# An antibody Fv against a bacterial RelE/ParE family toxin

The starting design is an antibody Fv that sits against a largely helical face of a bacterial RelE/ParE family toxin, from a type II toxin-antitoxin system.

Target sequence: MRVFKTRTFQRWAAKSGVTDAMLRDVIAQMERGLIDVDLGGHLYKQRVALPGRGKSGSTRTIIATRFVDVLFFLYGFEKNDRDNISAKELALYRRLAHELLDMNDMQIVAALGKQILTEVSR

Starting design: VH: QVQLVQSGAEVKKPGASVKVSCKASGYTFTLYEIHWVRQAPGQGLEWMGYIDPYDGGTNYHQNFKDRVTMTRDTSISTAYMELSRLRSDDTAVYYCARLLAILGKPIGFDPWGQGTTVTVSS VL: DIVMSQSPSSLSASVGDRVTITCKSSQSLSQSDRRVNSLAWYQQKPGKSPKLLIYWADTRQSGVPDRFSGSGSGTDFTLTISSLQPEDFATYYCQQDYSGVTFGQGTKLEIK

This is the structural model for those sequences.
Amino acid sequence: MRVFKTRTFQRWAAKSGVTDAMLRDVIAQMERGLIDVDLGGHLYKQRVALPGRGKSGSTRTIIATRFVDVLFFLYGFEKNDRDNISAKELALYRRLAHELLDMNDMQIVAALGKQILTEVSR
Amino acid sequence: QVQLVQSGAEVKKPGASVKVSCKASGYTFTLYEIHWVRQAPGQGLEWMGYIDPYDGGTNYHQNFKDRVTMTRDTSISTAYMELSRLRSDDTAVYYCARLLAILGKPIGFDPWGQGTTVTVSS
Amino acid sequence: DIVMSQSPSSLSASVGDRVTITCKSSQSLSQSDRRVNSLAWYQQKPGKSPKLLIYWADTRQSGVPDRFSGSGSGTDFTLTISSLQPEDFATYYCQQDYSGVTFGQGTKLEIK
């Protein structure tokens, strides 16, 4: 399964100390059925534990996938920001997820070339 | 197949109204804006406005905002454009079109409906 | 409204020719990330709906032949057809969606 980050997510991850290795751990948990929050519409909210910080200090990610061939990290945020997913935010995330999951290979290449997306390293 | 199929040609007198339908198929109707664009004979493309099928929100071009109404029926995946107080210079082909985007970055209109010819003559 | 100015308004060319059509916007179309410009190109044949060719100024839509290319950024954009084919005689439009939507006035490409 190919895994991508949005440019917005990549910038946030770099600032927050979230590494590709931590992201691969989240993906492995999800593939084993360990889903923190199923948001519907192929969206998931998953915790990323940071080293040296407890559960209350962990981060959250919004993920789009059908668990077939591609997975996209859309957004990341700190738990302390007290983010509830509003109906308006959920509508936005569902549009972004649909846009990403409906891309063909040429659109993926274009998004990588524009650095709108980056691929998670192995 | 993703397609937009529009209602048939209309002949109207000045002062009347016309309502054009645009039926979507092959994709999730509520996730993409439907835009309306017209083309007078021998002329270029003129943007009229859009509707967001999710919540029915609209944005009309200044030139049409007091005469146009855009609506939708999500149960039949259909958008509508109604233009009132018709004048002879409203004679045109009227198109609906789906706006594609990736991560909120508009790509463009794909597909377009086949167009609806509206003729306004005394 | 962002004004989109195309040139030329019409053009005569022969099969095999290289053709360049330009589009200028009254303000920058660069997105905040600066890698994407909100500019698309369409082809329209008589009696048909427009067909998307190029998006983000320089990216070909699926199914569009590689003789079509787009370039430019900010306010100045170009559509190039590297070797005209008989099926390329049409009217071409640029379109911005940075703020609202406006189209260029069109460029009619005719066979010489």
């Amino acid at each position: 399964m190919r895994v991508f980050k949005t440019r917005t997510f990549q910038r946030w991850a770099a600032k927050s100390g979230v590494t590709d290795a931590m992201l691969r751990d989240v993906i492995a948990q999800m593939e084993r059925g360990l889903i923190d929050v199923d948001l519907g519409g192929h969206l998931y909210k998953q915790r990323v534990a940071l080293p040296g910080r407890g559960k209350s200090g962990s981060t959250r990610t919004i993920i789009a996938t059908r668990f077939v061939d591609v997975l996209f990290f859309l957004y990341g945020f700190e738990k302390n920001d007290r983010d509830n997913i509003s109906a308006k935010e959920l509508a936005l995330y569902r549009r972004l997820a649909h846009e990403l999951l409906d891309m063909n290979d040429m659109q993926i290449v274009a998004a990588l070339g524009k650095q709108i997306l980056t691929e998670v390293s192995r | 197949q993703v397609q937009l199929v529009q209602s048939g040609a209309e002949v109207k007198k000045p002062g009347a109204s016309v309502k054009v339908s645009c039926k979507a198929s092959g994709y999730t109707f509520t996730l993409y804006e439907i835009h309306w664009v017209r083309q007078a004979p021998g002329q270029g493309l003129e943007w009229m406005g859009y509707i967001d099928p999710y919540d029915g929100g609209t944005n009309y071009h200044q030139n049409f905002k007091d005469r146009v109404t855009m609506t939708r029926d999500t149960s039949i995946s259909t958008a509508y454009m109604e233009l009132s107080r018709l004048r002879s210079d409203d004679t045109a082909v009227y198109y609906c079109a789906r706006l594609l985007a990736i991560l909120g970055k508009p790509i463009g209109f794909d597909p377009w409906g086949q167009g609806t010819t509206v003729t306004v003559s005394s | 409204d962002i004004v989109m100015s195309q040139s030329p308004s019409s053009l005569s060319a022969s099969v095999g020719d290289r053709v360049t059509i330009t589009c200028k916007s009254s303000q920058s179309l660069s997105q905040s990330d600066r890698r994407v410009n909100s500019l698309a190109w369409y082809q329209q044949k008589p009696g048909k709906s427009p067909k998307l060719l190029i998006y983000w100024a320089d990216t070909r839509q699926s199914g569009v032949p590689d003789r079509f290319s787009g370039s430019g950024s900010g306010t100045d954009f170009t559509l190039t057809i590297s070797s005209l084919q008989p099926e390329d005689f049409a009217t071409y439009y640029c379109q911005q969606d940075y703020s609202g939507v406006t189209f260029g006035q069109g460029t009619k490409l005719e066979i010489k």

Binder residues carry H: or L: for the heavy or light chain, and target residues have no prefix. Numbering is sequential along each chain. All structures and binding changes described here are computational predictions, unconfirmed by experiment.

The heavy chain follows one target helix, with H:Tyr54 against Ala91, H:Leu31 against Arg95 and His98, and H:Asp52 in a salt bridge with Arg95. In CDR-H3, H:Ile102 meets Met103, H:Leu103 nestles among Thr6, Leu96, Leu100 and Ile116, and the backbone hydrogen-bonds to Glu99. The light chain gathers around Lys114, Gln115 and Ile116, with L:Asp58 pairing with the lysine.

## CDR-H3 and the neighbouring light chain

The first candidate combines H:Ala101Val/L:Tyr55Arg, and the predicted effect is strongly negative. Originally H:Ala101 only grazes Glu99, as the framework residue L:Tyr55 does Gln107 and Ala110. The variant cannot be placed reliably on the target, so no new contacts show which substitution matters more.

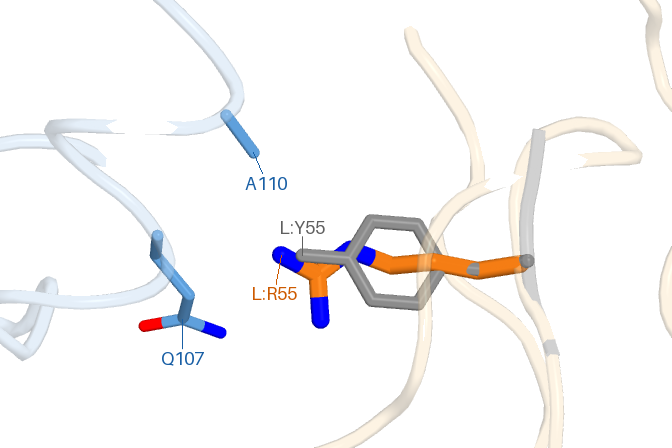
L:Tyr55Arg laid onto the earlier design's pose, with the old side chain gray, the new one orange, and target residues Gln107 and Ala110 blue. In every panel, a dashed line is a polar contact in that particular model; some don't hold up in repeat predictions, and the text doesn't count them.

With H:Gly104Gln/L:Thr59Ser, the Fv is more likely to bind, by the model, and this becomes the best design so far. The glutamine keeps the backbone hydrogen bond to Glu99 and adds packing against Leu96, although H:Leu103 and L:Val36 lose contact with Ile116. Serine, like threonine, only brushes Ala110 and Lys114. The added packing is a plausible explanation, but the substitutions are not tested separately.

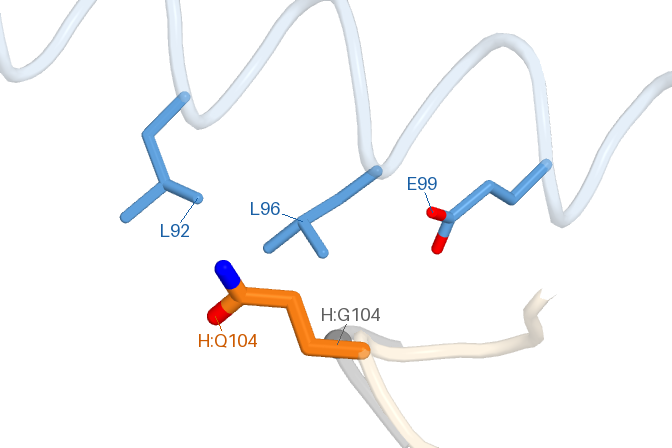
H:Gly104Gln with target residues Leu92, Leu96 and Glu99.

At the same positions, H:Gln104Phe/L:Ser59Thr has a large negative predicted effect. Phenylalanine lies against Leu92 instead of Leu96, the backbone bond from this position to Glu99 disappears, and H:Tyr54 leaves Ala91. Since threonine merely restores the starting residue, I suspect that the rigid ring fits poorly where a flexible glutamine can settle.

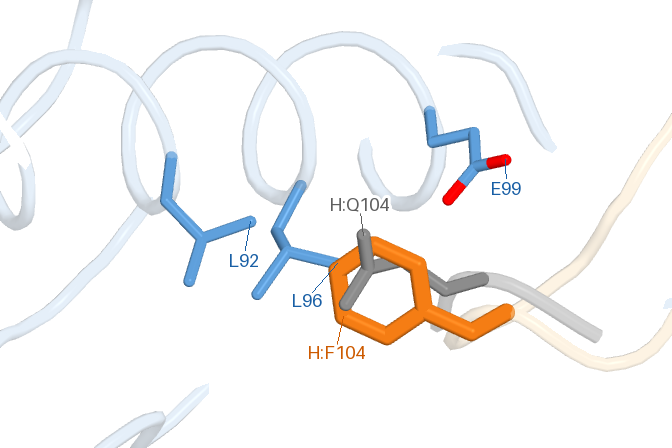
H:Gln104Phe with target residues Leu92, Leu96 and Glu99.

## The light-chain loops and the hydrophobic centre

L:Arg35Tyr/L:Arg60Leu leaves predicted binding essentially unchanged and is not carried forward. Tyrosine gives up the hydrogen bonds and packing that L:Arg35 makes with Lys114 and Gln115, but also removes a positive charge near Arg7. The leucine gains a nonpolar contact with Met106. These gains and losses may cancel.

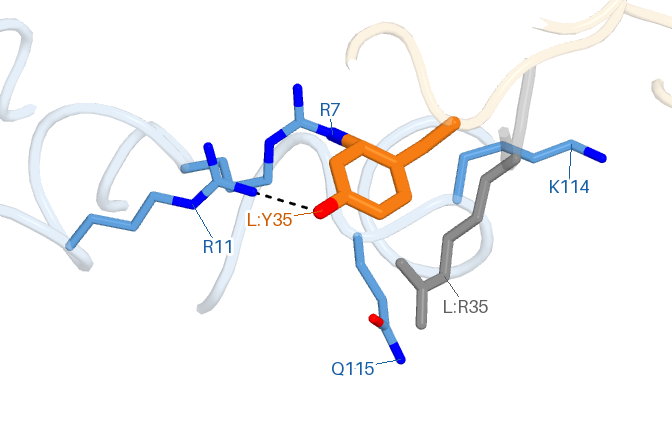
L:Arg35Tyr with target residues Arg7, Arg11, Lys114 and Gln115.

The candidate L:Val36Thr/L:Tyr55Val is far less likely to bind, by the model, and has no dependable pose. In the best design so far, L:Val36 rests against Lys114, while L:Tyr55 skims Met106, Gln107 and Ala110. A hydroxyl may suit the lysine's hydrocarbon stem less well than a methyl, or the tyrosine ring may be needed to support nearby loops.

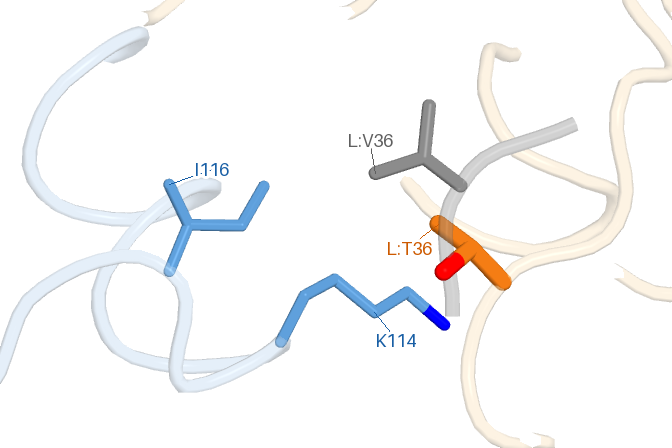
L:Val36Thr with target residues Lys114 and Ile116.

For H:Ile102Tyr/L:Tyr55Lys, the predicted effect is again strongly negative, with no convincing placement. H:Ile102 normally fits against Met103 and Gln107, where a tyrosine could be too bulky. However, every replacement of L:Tyr55 has coincided with an uncertain pose, so the lysine is equally suspect.

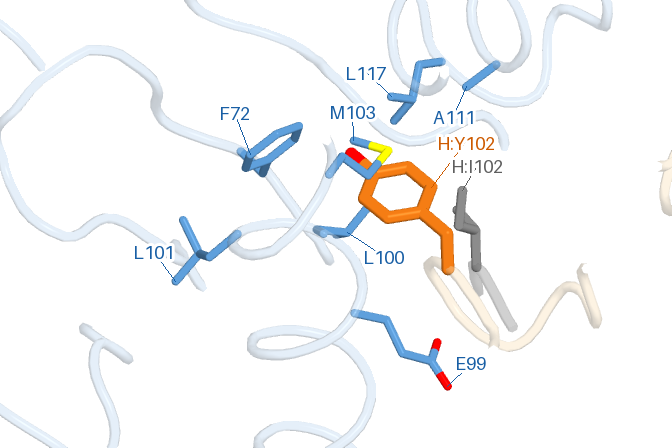
H:Ile102Tyr laid onto the earlier design's pose, with target residues including Glu99, Leu100, Met103 and Ala111.

H:Ile102Leu/L:Trp56Tyr makes binding much less likely, by the model. The Fv shifts, and the leucine meets Leu100, Met103 and Ile116 but not Gln107. Where tryptophan spans Ala110, Lys114 and Ile116, the smaller tyrosine holds only Ile116. H:Lys105 also comes off Ile116, and L:Val36 off Lys114. Both substitutions preserve chemical class, which suggests that exact shape matters here.

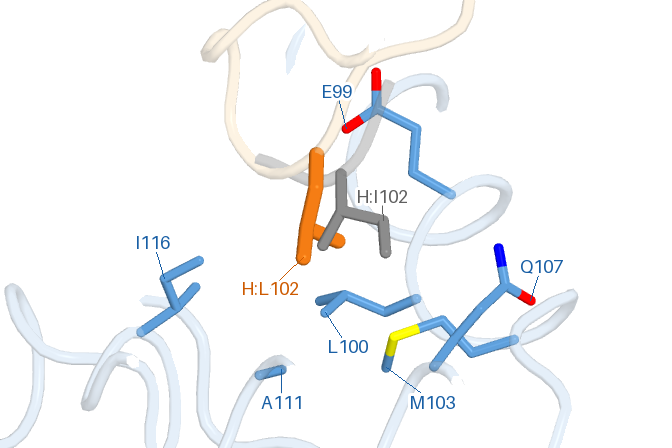
H:Ile102Leu with target residues including Leu100, Met103, Gln107 and Ile116.

Next comes H:Lys105Trp/L:Arg35Glu, with a strongly negative predicted effect. Tryptophan finds no stable contact to replace the lysine's packing on Ile116, although H:Leu103 regains that residue. Glutamate might be expected to complement Arg7, but it hardly reaches it and loses the hydrogen bonds to Lys114 and Gln115. Losing those bonds was tolerated in the L:Arg35Tyr candidate, so the cost may lie with the tryptophan or the new negative charge.

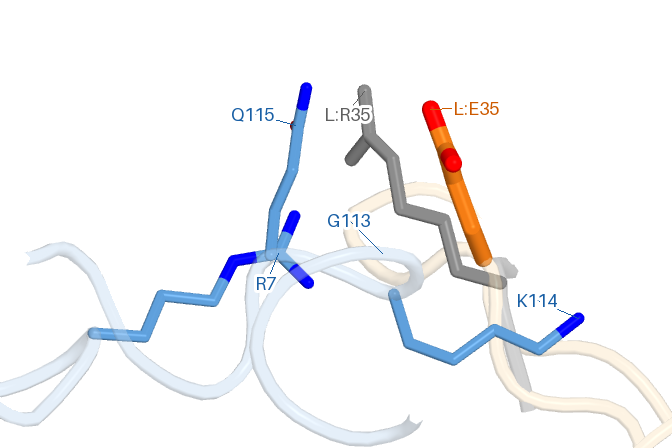
L:Arg35Glu with target residues Arg7, Gly113, Lys114 and Gln115.

With L:Trp56Gly/L:Ser62Ala, the model finds binding far less likely and gives no trustworthy pose. The serine makes only glancing contact with Asn104 and Met106 in the best design so far. Removing the broad indole that covers Ala110, Lys114 and Ile116 therefore seems the greater loss.

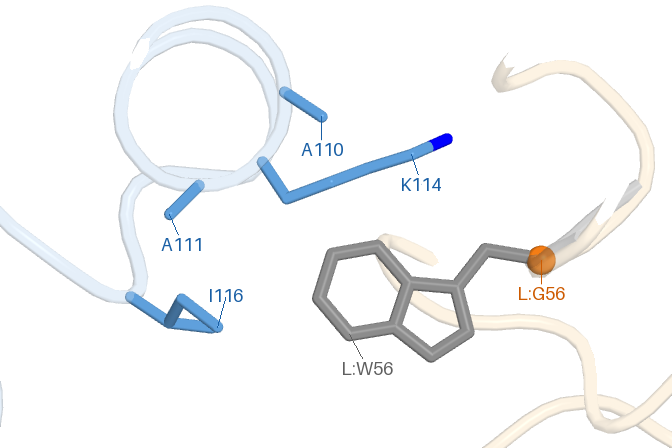
L:Trp56Gly laid onto the earlier design's pose, with target residues Ala110, Ala111, Lys114 and Ile116.

H:Ala101Phe/H:Ile107Pro alters both flanks of CDR-H3, and its predicted effect is sharply negative. The original side chains scarcely reach Glu99 and Gln107, respectively, so their contacts do not explain why the pose becomes uncertain. A large ring or a backbone-constraining proline could distort the loop.

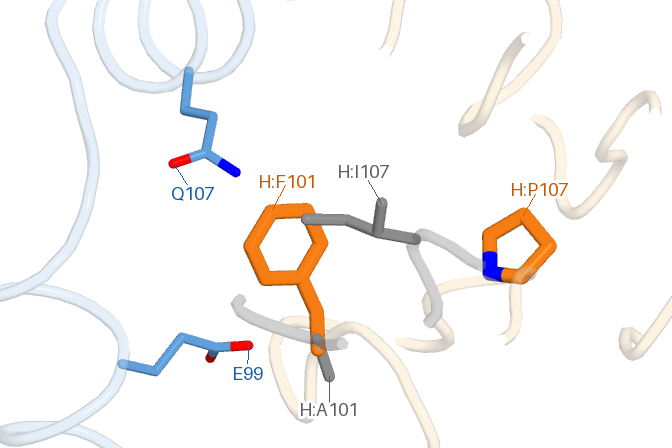
H:Ala101Phe/H:Ile107Pro with target residues Glu99 and Gln107.

The pair H:Ile102Glu/L:Arg60Val is also much less likely to bind, by the model, and cannot be positioned reliably. L:Arg60 only skirts Met106, and an earlier candidate tolerated leucine there. The likelier problem is glutamate, which would put a charge against nonpolar Met103 and near acidic Glu99.

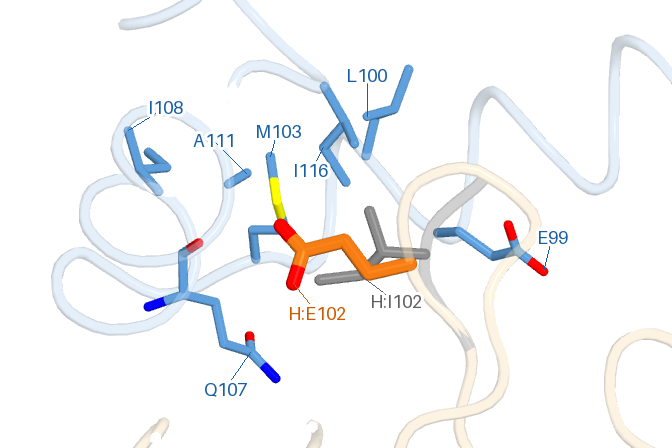
H:Ile102Glu laid onto the earlier design's pose, with target residues including Glu99, Leu100, Met103 and Gln107.

For L:Val36Leu/L:Trp56Pro, the predicted effect is large and negative, and the placement is again unresolved. Both original residues lean on Lys114. Proline removes the aromatic surface and may bend CDR-L2, while the longer leucine could crowd its neighbours.

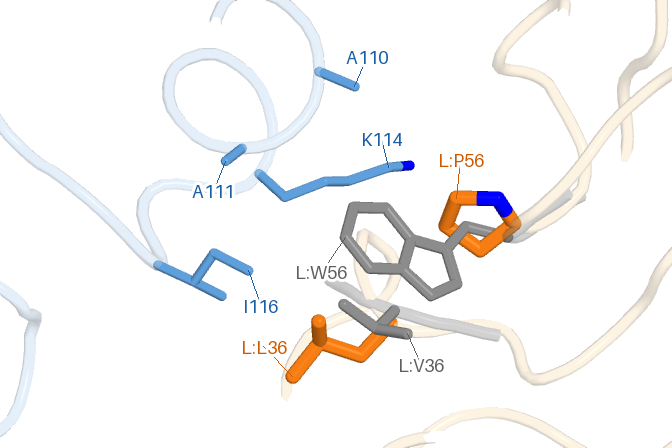
L:Val36Leu/L:Trp56Pro laid onto the earlier design's pose, with target residues Ala110, Ala111, Lys114 and Ile116.

## The rims near His98 and Lys114

H:Leu31Val, alone in CDR-H1, has a positive predicted effect and is carried forward. Valine keeps the backbone hydrogen bond to Arg95 and the contact with His98, but no longer packs against Arg95. H:Thr28 now meets His98, H:Tyr32 meets Glu99, and H:Gln104 gains a hydrogen bond to Glu99, while H:Thr30 loses its backbone bond to Arg95. The shorter side chain seems to let its neighbours settle against the helix.

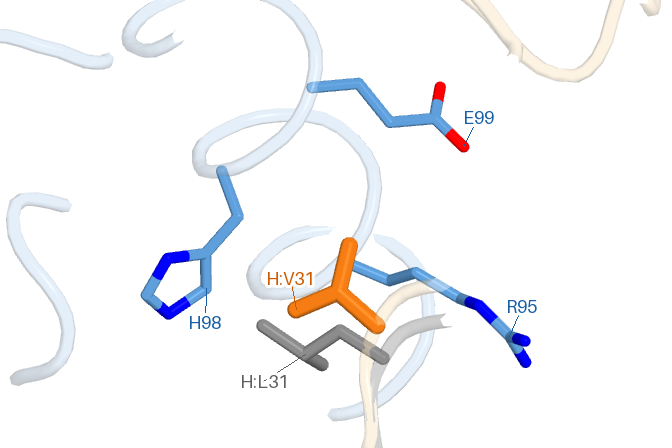
H:Leu31Val with target residues Arg95, His98 and Glu99.

Adding H:Ile107Leu/L:Ser59Asp makes binding more likely, by the model, and both substitutions join the best design so far. Leucine remains as marginal to Gln107 as isoleucine was. Aspartate turns the serine's faint contacts into packing against Ala110 and a salt bridge with Lys114, alongside that from L:Asp58. Charge complementarity is the natural reading, though the leucine may contribute.

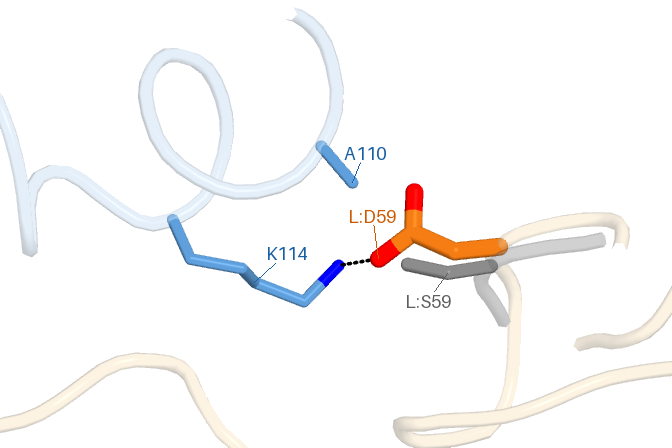
L:Ser59Asp with target residues Ala110 and Lys114.

On that background, H:Val31Ile/H:Ala101Val has a negative predicted effect and is set aside. Isoleucine restores packing against Arg95, and the new valine presses on Glu99. H:Leu103 gains Leu117, but both it and H:Gln104 leave Leu96, and the glutamine loses its backbone bond to Glu99. The extra bulk may displace the CDR-H3 tip, trading useful contacts for poorer ones.

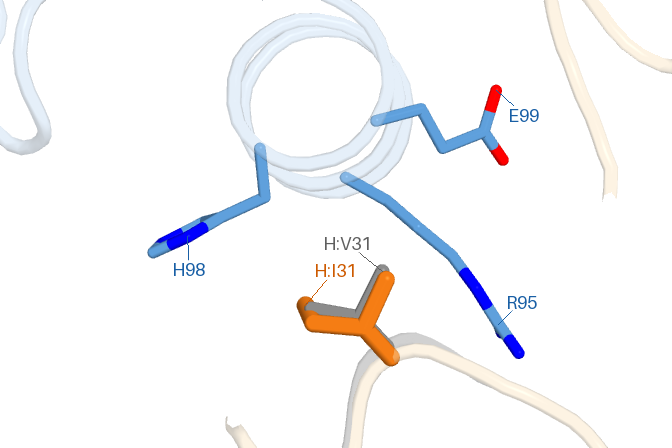
H:Val31Ile with target residues Arg95, His98 and Glu99.

## The whole interface

The best design overall differs from the start by H:Leu31Val/H:Gly104Gln/H:Ile107Leu/L:Thr59Asp. By the model, it is far more likely to bind than the starting design, and its interface is predicted with confidence.

Final design: VH: QVQLVQSGAEVKKPGASVKVSCKASGYTFTVYEIHWVRQAPGQGLEWMGYIDPYDGGTNYHQNFKDRVTMTRDTSISTAYMELSRLRSDDTAVYYCARLLAILQKPLGFDPWGQGTTVTVSS VL: DIVMSQSPSSLSASVGDRVTITCKSSQSLSQSDRRVNSLAWYQQKPGKSPKLLIYWADDRQSGVPDRFSGSGSGTDFTLTISSLQPEDFATYYCQQDYSGVTFGQGTKLEIK

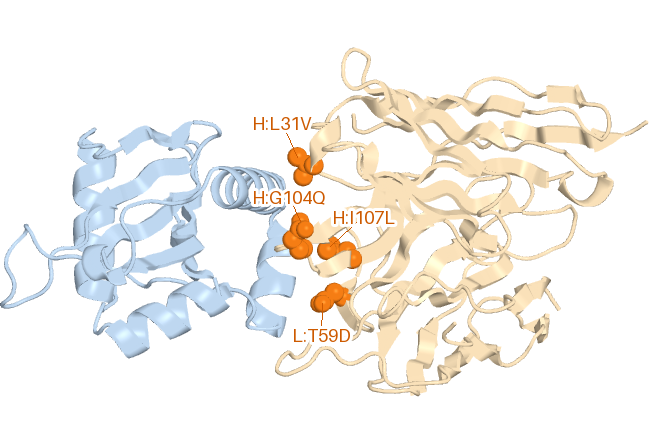
The final complex, with the target pale blue, the binder pale orange, and side chains that differ from the start as orange spheres.

At the centre, the predictions favor aliphatic side chains, with H:Ile102 against Met103 and H:Leu103 against Leu96 and Leu100. A flexible H:Gln104 reaches Leu96 while preserving the backbone bond to Glu99, H:Lys105 lies on Ile116, and the broad ring of L:Trp56 covers Ala110, Lys114 and Ile116. At the rims, they favor a compact valine at H:31 and acidic partners for basic target residues: H:Asp52 for Arg95, and L:Asp58 and L:Asp59 for Lys114.

The predictions disfavor candidates that enlarge H:Ala101, reshape or charge H:Ile102, put aromatic rings at H:104 or H:105, or replace L:Val36, L:Tyr55 or L:Trp56. These cautions all come from paired substitutions, so the share belonging to each position remains uncertain.